# Reshaping a nanobody against a Nisaea oxidase-family protein

The target was a pyridoxamine 5'-phosphate oxidase family protein from Nisaea, or possibly one domain of it. The nanobody's site took in the target's N-terminal tail and first helix, a neighbouring loop, and a turn between strands near the C-terminus.

Target sequence: MSEKQDMDPEAIALIDRASALFSKAPENADAPFRYPVLSTVARDGSPNGRTLVLRTANPATWQATLHTDSRAEKVAELAANDAAMLVFYDQQASMQLRLKGTISQKLDKAALKAIWEKLPASTRPNYRASLSTGSAISAAGDGIAPSGALSGFENFSVLTFTTETVDILQLARSGNRRYRLDVLSGTGTWLIP

Starting nanobody: QVQLQESGGGLVQPGGSLRLSCAASGFFIYLMIMSWVRQAPGEGREWVSAIIPRQGDTYYADSVKGRFTIARDNVKNTLYLLMDSLKSDDTAVYYCARARNLGFRRGDYDIWGQGTQVTVSS

Predicted starting complex, target first:
């Protein structure tokens, strides 16, 4: 019984590799982990998903932040059901990472403004489009032009992802390895890959 | 069952050394923020040292910096506090504790050990 309390050095090494890829990705535009899929639950209970940019990644807590247009479909979905998953894949590392948890949109306006003011000038027009993402249009390019009068900040939001479980799959010719950890309780176990 | 159990306390002369141990069960210390906290007679609890998950960066209260070393053995799932150059002011019950979040200096702990007594007396 006591021997099951020891943490396997192979598990430690696997978690360290995943954590390094995760935490370093926001600062490296070429990192595949910078572009995870965010999975959400639609209002009708069906799955929905899209790629977003990983903006921060805390290796101690596995917390992440993403930026979004507050008018986007995912914002309404998350208001109704905050359950979410981030799915990462790095082909060179042969690693899939899945973070399961919840999303909050509760940064105050001062915190949001501070983040907004640090954005590259080239990204701010994305939040000024006259129609929200996903709106139906008659021809390619319709509705993209900025409204001109809007700063864009009123459409800017930050998603804070709070991770509950981490699932790491390492592919290898020598044998695949899969490990799941629970962030809050500090427990984990090997899984069948 | 989640548990922390300290050992290694005792009576020591000023300038002496002790090593405290804290055996964890029911979770992996490698994955959690772990701290040592002490309580002298008639006083509140005082944070002493912490080690953060995985990377293992260490933090110390000013009163012990340079004299105490926090360490962990992830294979044995055991936290240590190596105490050197002990002073009478270090006399206290020493607890290991698991922090709930990154606020370990503010005393936000969800699991505590029973404590081990350290007495520094000439």

All structures and binding effects here, however plausible, were computed rather than measured. Numbering runs sequentially along each chain, not by an antibody scheme. Each candidate carried mutations in the binder and was compared with the current lead, initially the starting nanobody.

## CDR1 and its neighbouring loops

The first candidate was L31->S, at a CDR1 leucine that rested against target M7, L181, G186 and T187. The complex was predicted to form far less readily. No reliable pose emerged, but serine was probably too small and polar for this largely nonpolar patch.

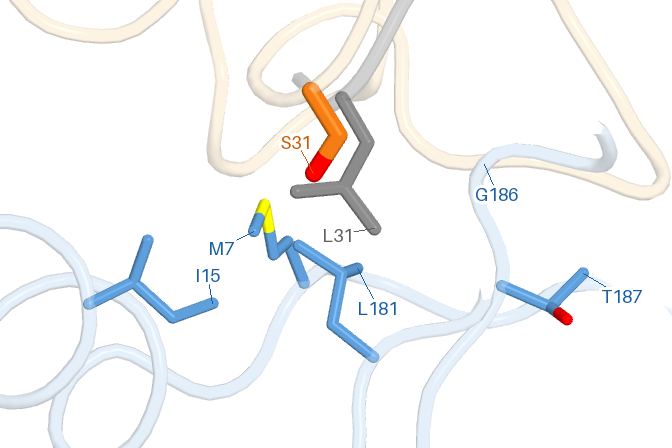
L31->S near target M7, L181, G186 and T187, with the old side chain gray, the new one orange and target residues blue. Dashes in these pictures mark polar contacts in a single prediction; a bond that most other predictions lack is treated as absent in the text.

Y30->H + P53->A changed a tyrosine that touched target M7 and I12 and hydrogen-bonded to D16, along with a CDR2 proline against target A60. Modelled binding moved sharply downward, and the placement became uncertain. Either mutation could have cost nonpolar contact.

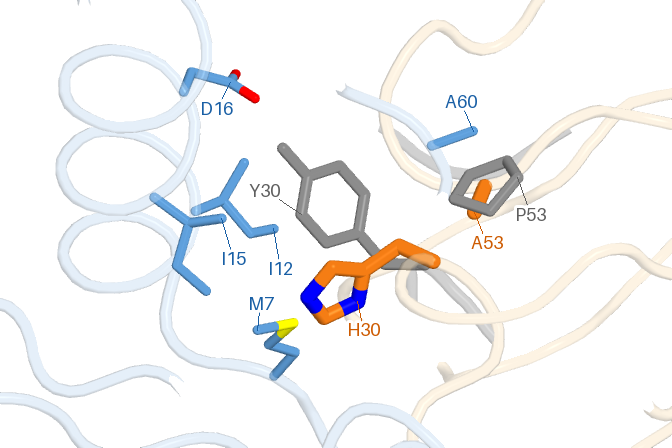
Y30->H + P53->A laid onto the earlier pose, with target M7, I12, D16 and A60.

F27->N replaced a ring lying on target G186. Predicted binding deteriorated greatly, with no dependable pose. Glycine leaves its backbone open to a flat, nonpolar partner, a role that asparagine presumably could not fill.

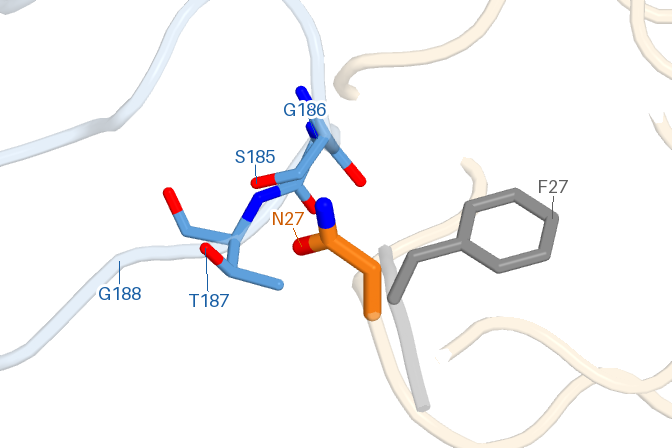
F27->N laid onto the earlier pose, with target S185 through G188.

M32->Y altered another residue that touched target G186. With this mutation, the complex was expected to form much less readily. Its geometry was unresolved, though a rigid, bulky ring may not have fitted where flexible methionine did.

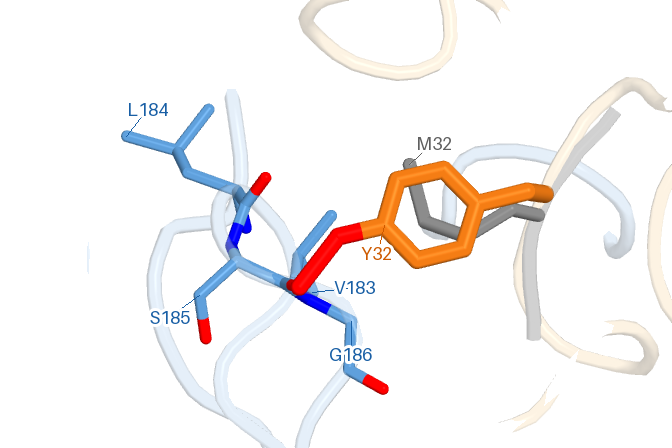
M32->Y beside target V183 through G186.

F27->H exchanged the ring on target G186 for a smaller, more polar one. Per the model, binding moved downward, though less than with asparagine. No trustworthy pose resulted; histidine perhaps imitated phenylalanine only in part.

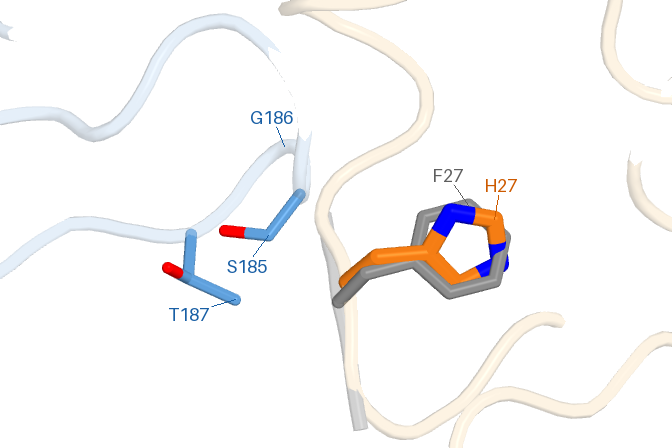
F27->H beside target S185, G186 and T187.

R98->Q shortened a CDR3 arginine that hydrogen-bonded to the backbone of target S185. Computed binding deteriorated severely, and the binder could not be placed with confidence. Glutamine can donate hydrogen bonds too, but may have lacked the necessary reach or charge.

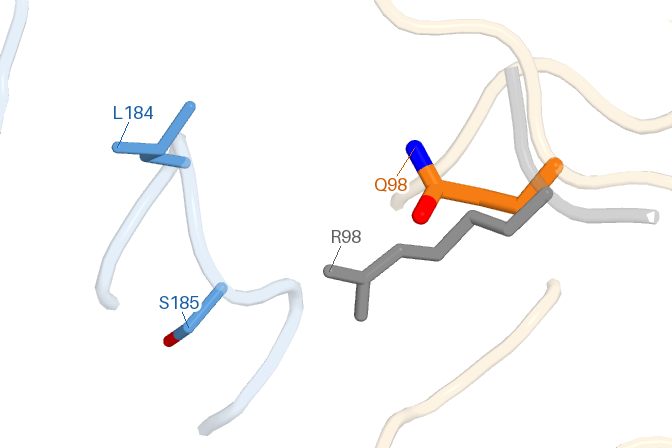
R98->Q beside target L184 and S185.

Y30->Q + R54->K changed the tyrosine contacting target M7, I12 and D16, and an arginine against target S19. The complex was predicted to form far less readily. With two mutations and no settled pose, the loss could not be assigned to either.

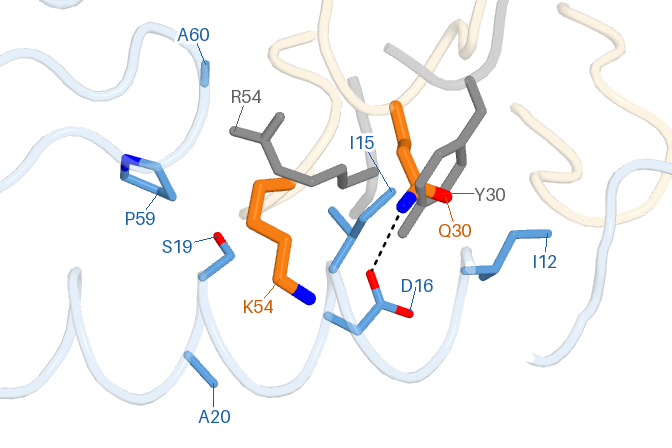
Y30->Q + R54->K near target I12, I15, D16 and S19.

F27->T put a short, branched side chain in place of the ring over target G186. Modelled binding moved downward. The pose was uncertain, but threonine probably could not cover the turn as phenylalanine had.

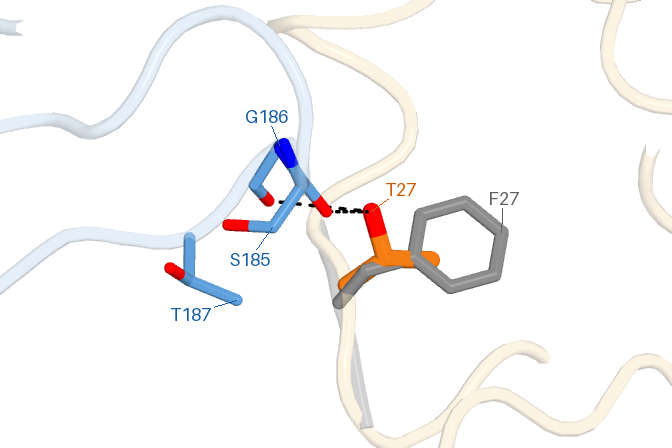
F27->T beside target S185, G186 and T187.

Y30->L replaced the tyrosine that lay against target M7 and I12 and hydrogen-bonded to D16. Predicted binding improved, and this candidate became the current lead. Leucine kept both nonpolar contacts without the hydrogen bond. Binder V75 also met target P9, while binder F28 lost contact with target Q5, and binder L31 with target M7. A compact hydrophobic residue apparently suited this spot, perhaps by letting the framework settle closer.

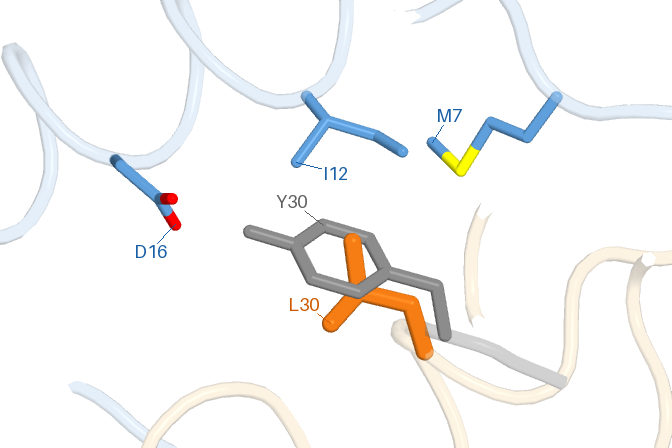
Y30->L beside target M7, I12 and D16.

## Around the target's C-terminal turn and A60 loop

R98->Q was tried again on the new lead, where the arginine still bonded to the backbone of target S185. The complex was again expected to form far less readily, with no reliable pose. The gain at position 30 had seemingly not made this arginine dispensable.

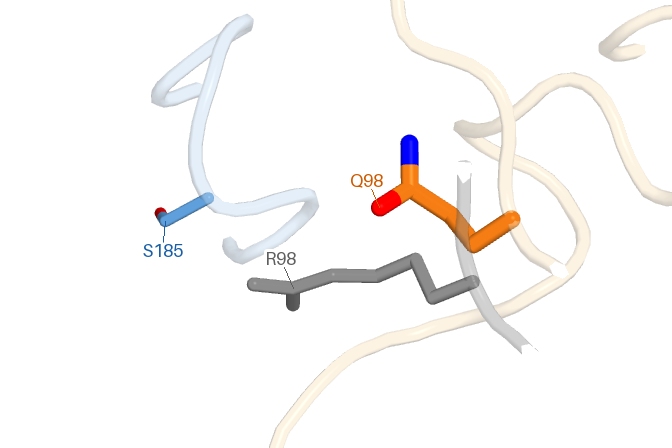
R98->Q beside target S185.

I52->K put a charge at a CDR2 position that only grazed target A60. Per the model, binding moved steeply downward, leaving the placement unclear. So light a contact did not explain the loss; isoleucine may have supported the loop's shape.

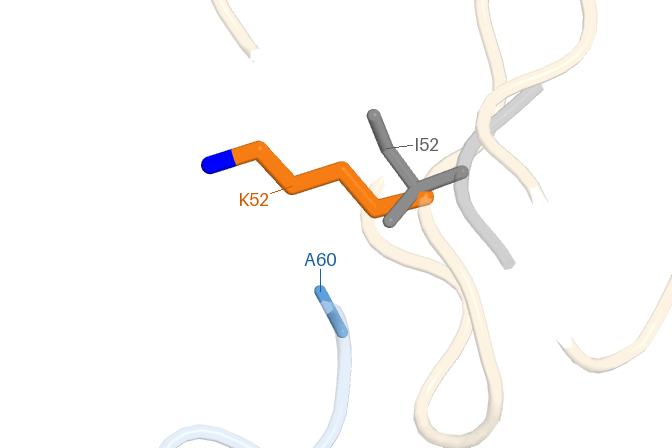
I52->K beside target A60.

F27->I swapped the ring on target G186 for a branched hydrocarbon. Predicted binding deteriorated greatly, without a credible pose. Taken with asparagine, histidine and threonine, this suggested that the position needed phenylalanine's broad, flat shape as well as its nonpolar character.

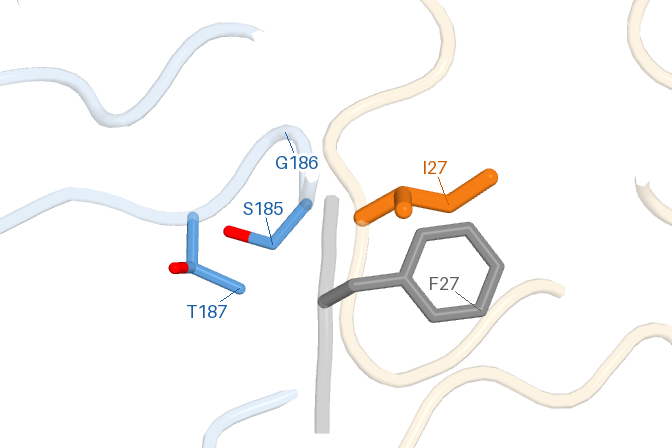
F27->I beside target S185, G186 and T187.

## CDR2 at the helix, CDR1 at the tail and turn

R54->L removed an arginine that, in the current lead, lay along the target helix, forming a salt bridge with D16 and a hydrogen bond with S19. The complex was predicted to form far more readily, and the mutation joined Y30->L in the lead. Leucine now rested on target W62, while binder S25 lost a contact with target Q5. Exposed polar pairs compete with water, so covering tryptophan was plausibly worth more.

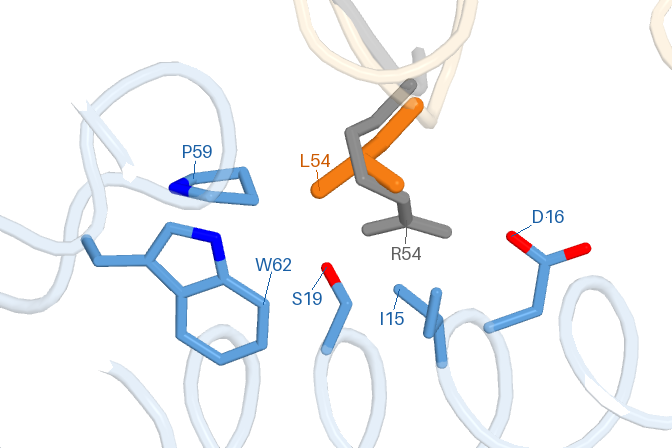
R54->L among target I15, D16, S19 and W62.

F28->Y + Q55->T changed a phenylalanine that touched target Q5, M7 and T187 and shared a backbone hydrogen bond with G186, plus a glutamine against target P59. Modelled binding moved neither up nor down appreciably, so the lead stayed. Tyrosine kept all but the Q5 contact, and threonine still met P59. Both mutations may have been neutral, or their effects may have cancelled.

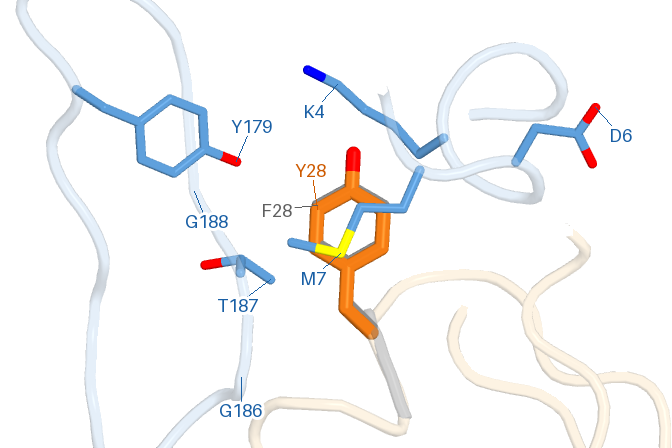
F28->Y near target M7, G186, T187 and G188.

F27->L + M32->E altered two residues on target G186, the methionine also touching target L184. Computed binding deteriorated severely, and no firm pose was found. Losing the ring, pressing a charge against a nonpolar surface, or both could have been responsible.

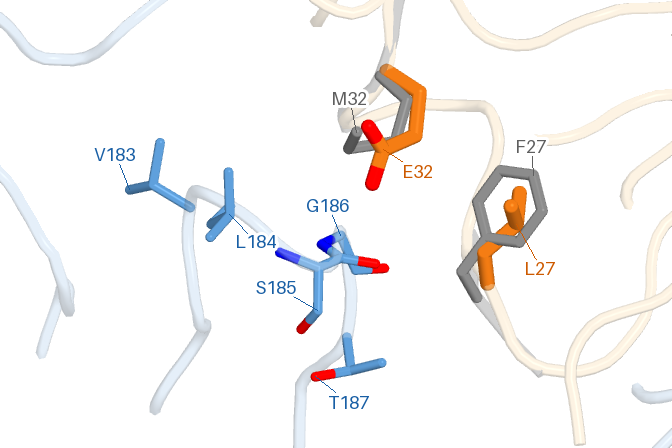
F27->L + M32->E laid onto the earlier pose, with target V183 through T187.

L54->S replaced the leucine on target W62 with a small polar residue. The complex was expected to form less readily. Serine only brushed target I15, D16 and S19, while binder Q55 gained a hydrogen bond to S19. That bond apparently did not repay the lost tryptophan contact.

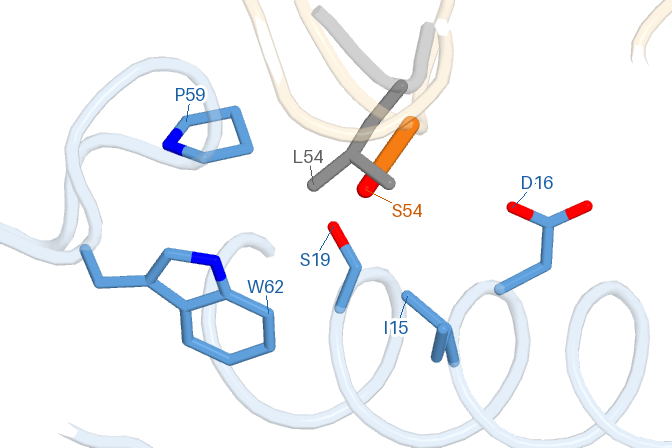
L54->S among target I15, D16, S19 and W62.

F28->Y + L54->I changed the ring contacting target Q5, M7 and T187, and the leucine on target W62. Per the model, binding moved upward, making this candidate the lead. Tyrosine kept those contacts and the backbone bond to target G186, reached G188 and hydrogen-bonded to Q5. Isoleucine touched target I15 as well as W62. Either gain could have helped, since neither mutation was tested alone.

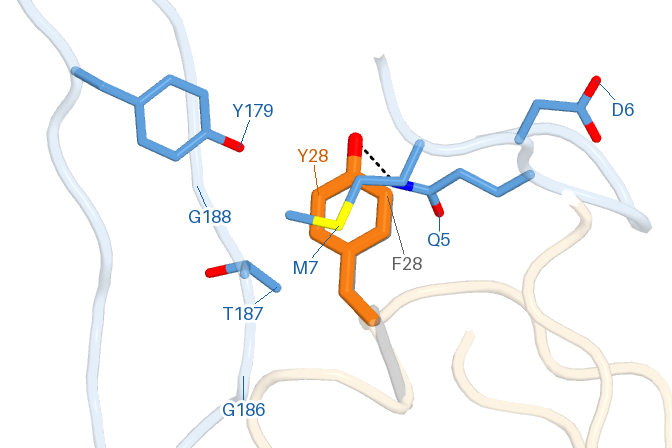
F28->Y near target Q5, M7, G186, T187 and G188.

## The whole interface

The best design carried F28->Y + Y30->L + R54->I and was predicted to bind far better than the starting nanobody, with a confidently modelled interface.

Final nanobody: QVQLQESGGGLVQPGGSLRLSCAASGFYILLMIMSWVRQAPGEGREWVSAIIPIQGDTYYADSVKGRFTIARDNVKNTLYLLMDSLKSDDTAVYYCARARNLGFRRGDYDIWGQGTQVTVSS

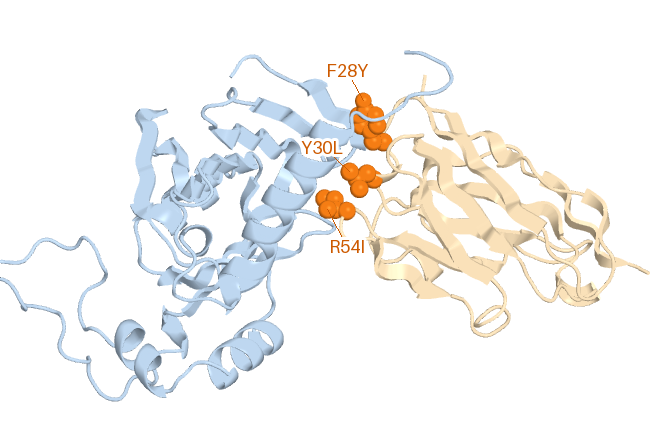
The final complex, with the target pale blue, the binder pale orange and side chains that differ from the start as orange spheres.

The predictions favored a mostly hydrophobic binding surface. Over the target's G186 turn, they preferred binder phenylalanine at 27, an aromatic ring at 28, leucine at 31 and flexible methionine at 32. They also favored compact nonpolar side chains at binder position 30, facing target M7 and I12, and at 54, facing target W62 and I15, even at the cost of polar bonds to the helix.

Binder R98, bonded to the backbone of target S185, appeared worth keeping, as did binder I52 beside target A60. The changes to avoid, by these predictions, were replacing the phenylalanine at 27, putting serine at 31 or 54, adding a bulky ring at 32, placing lysine at 52, and shortening the arginine at 98 to glutamine.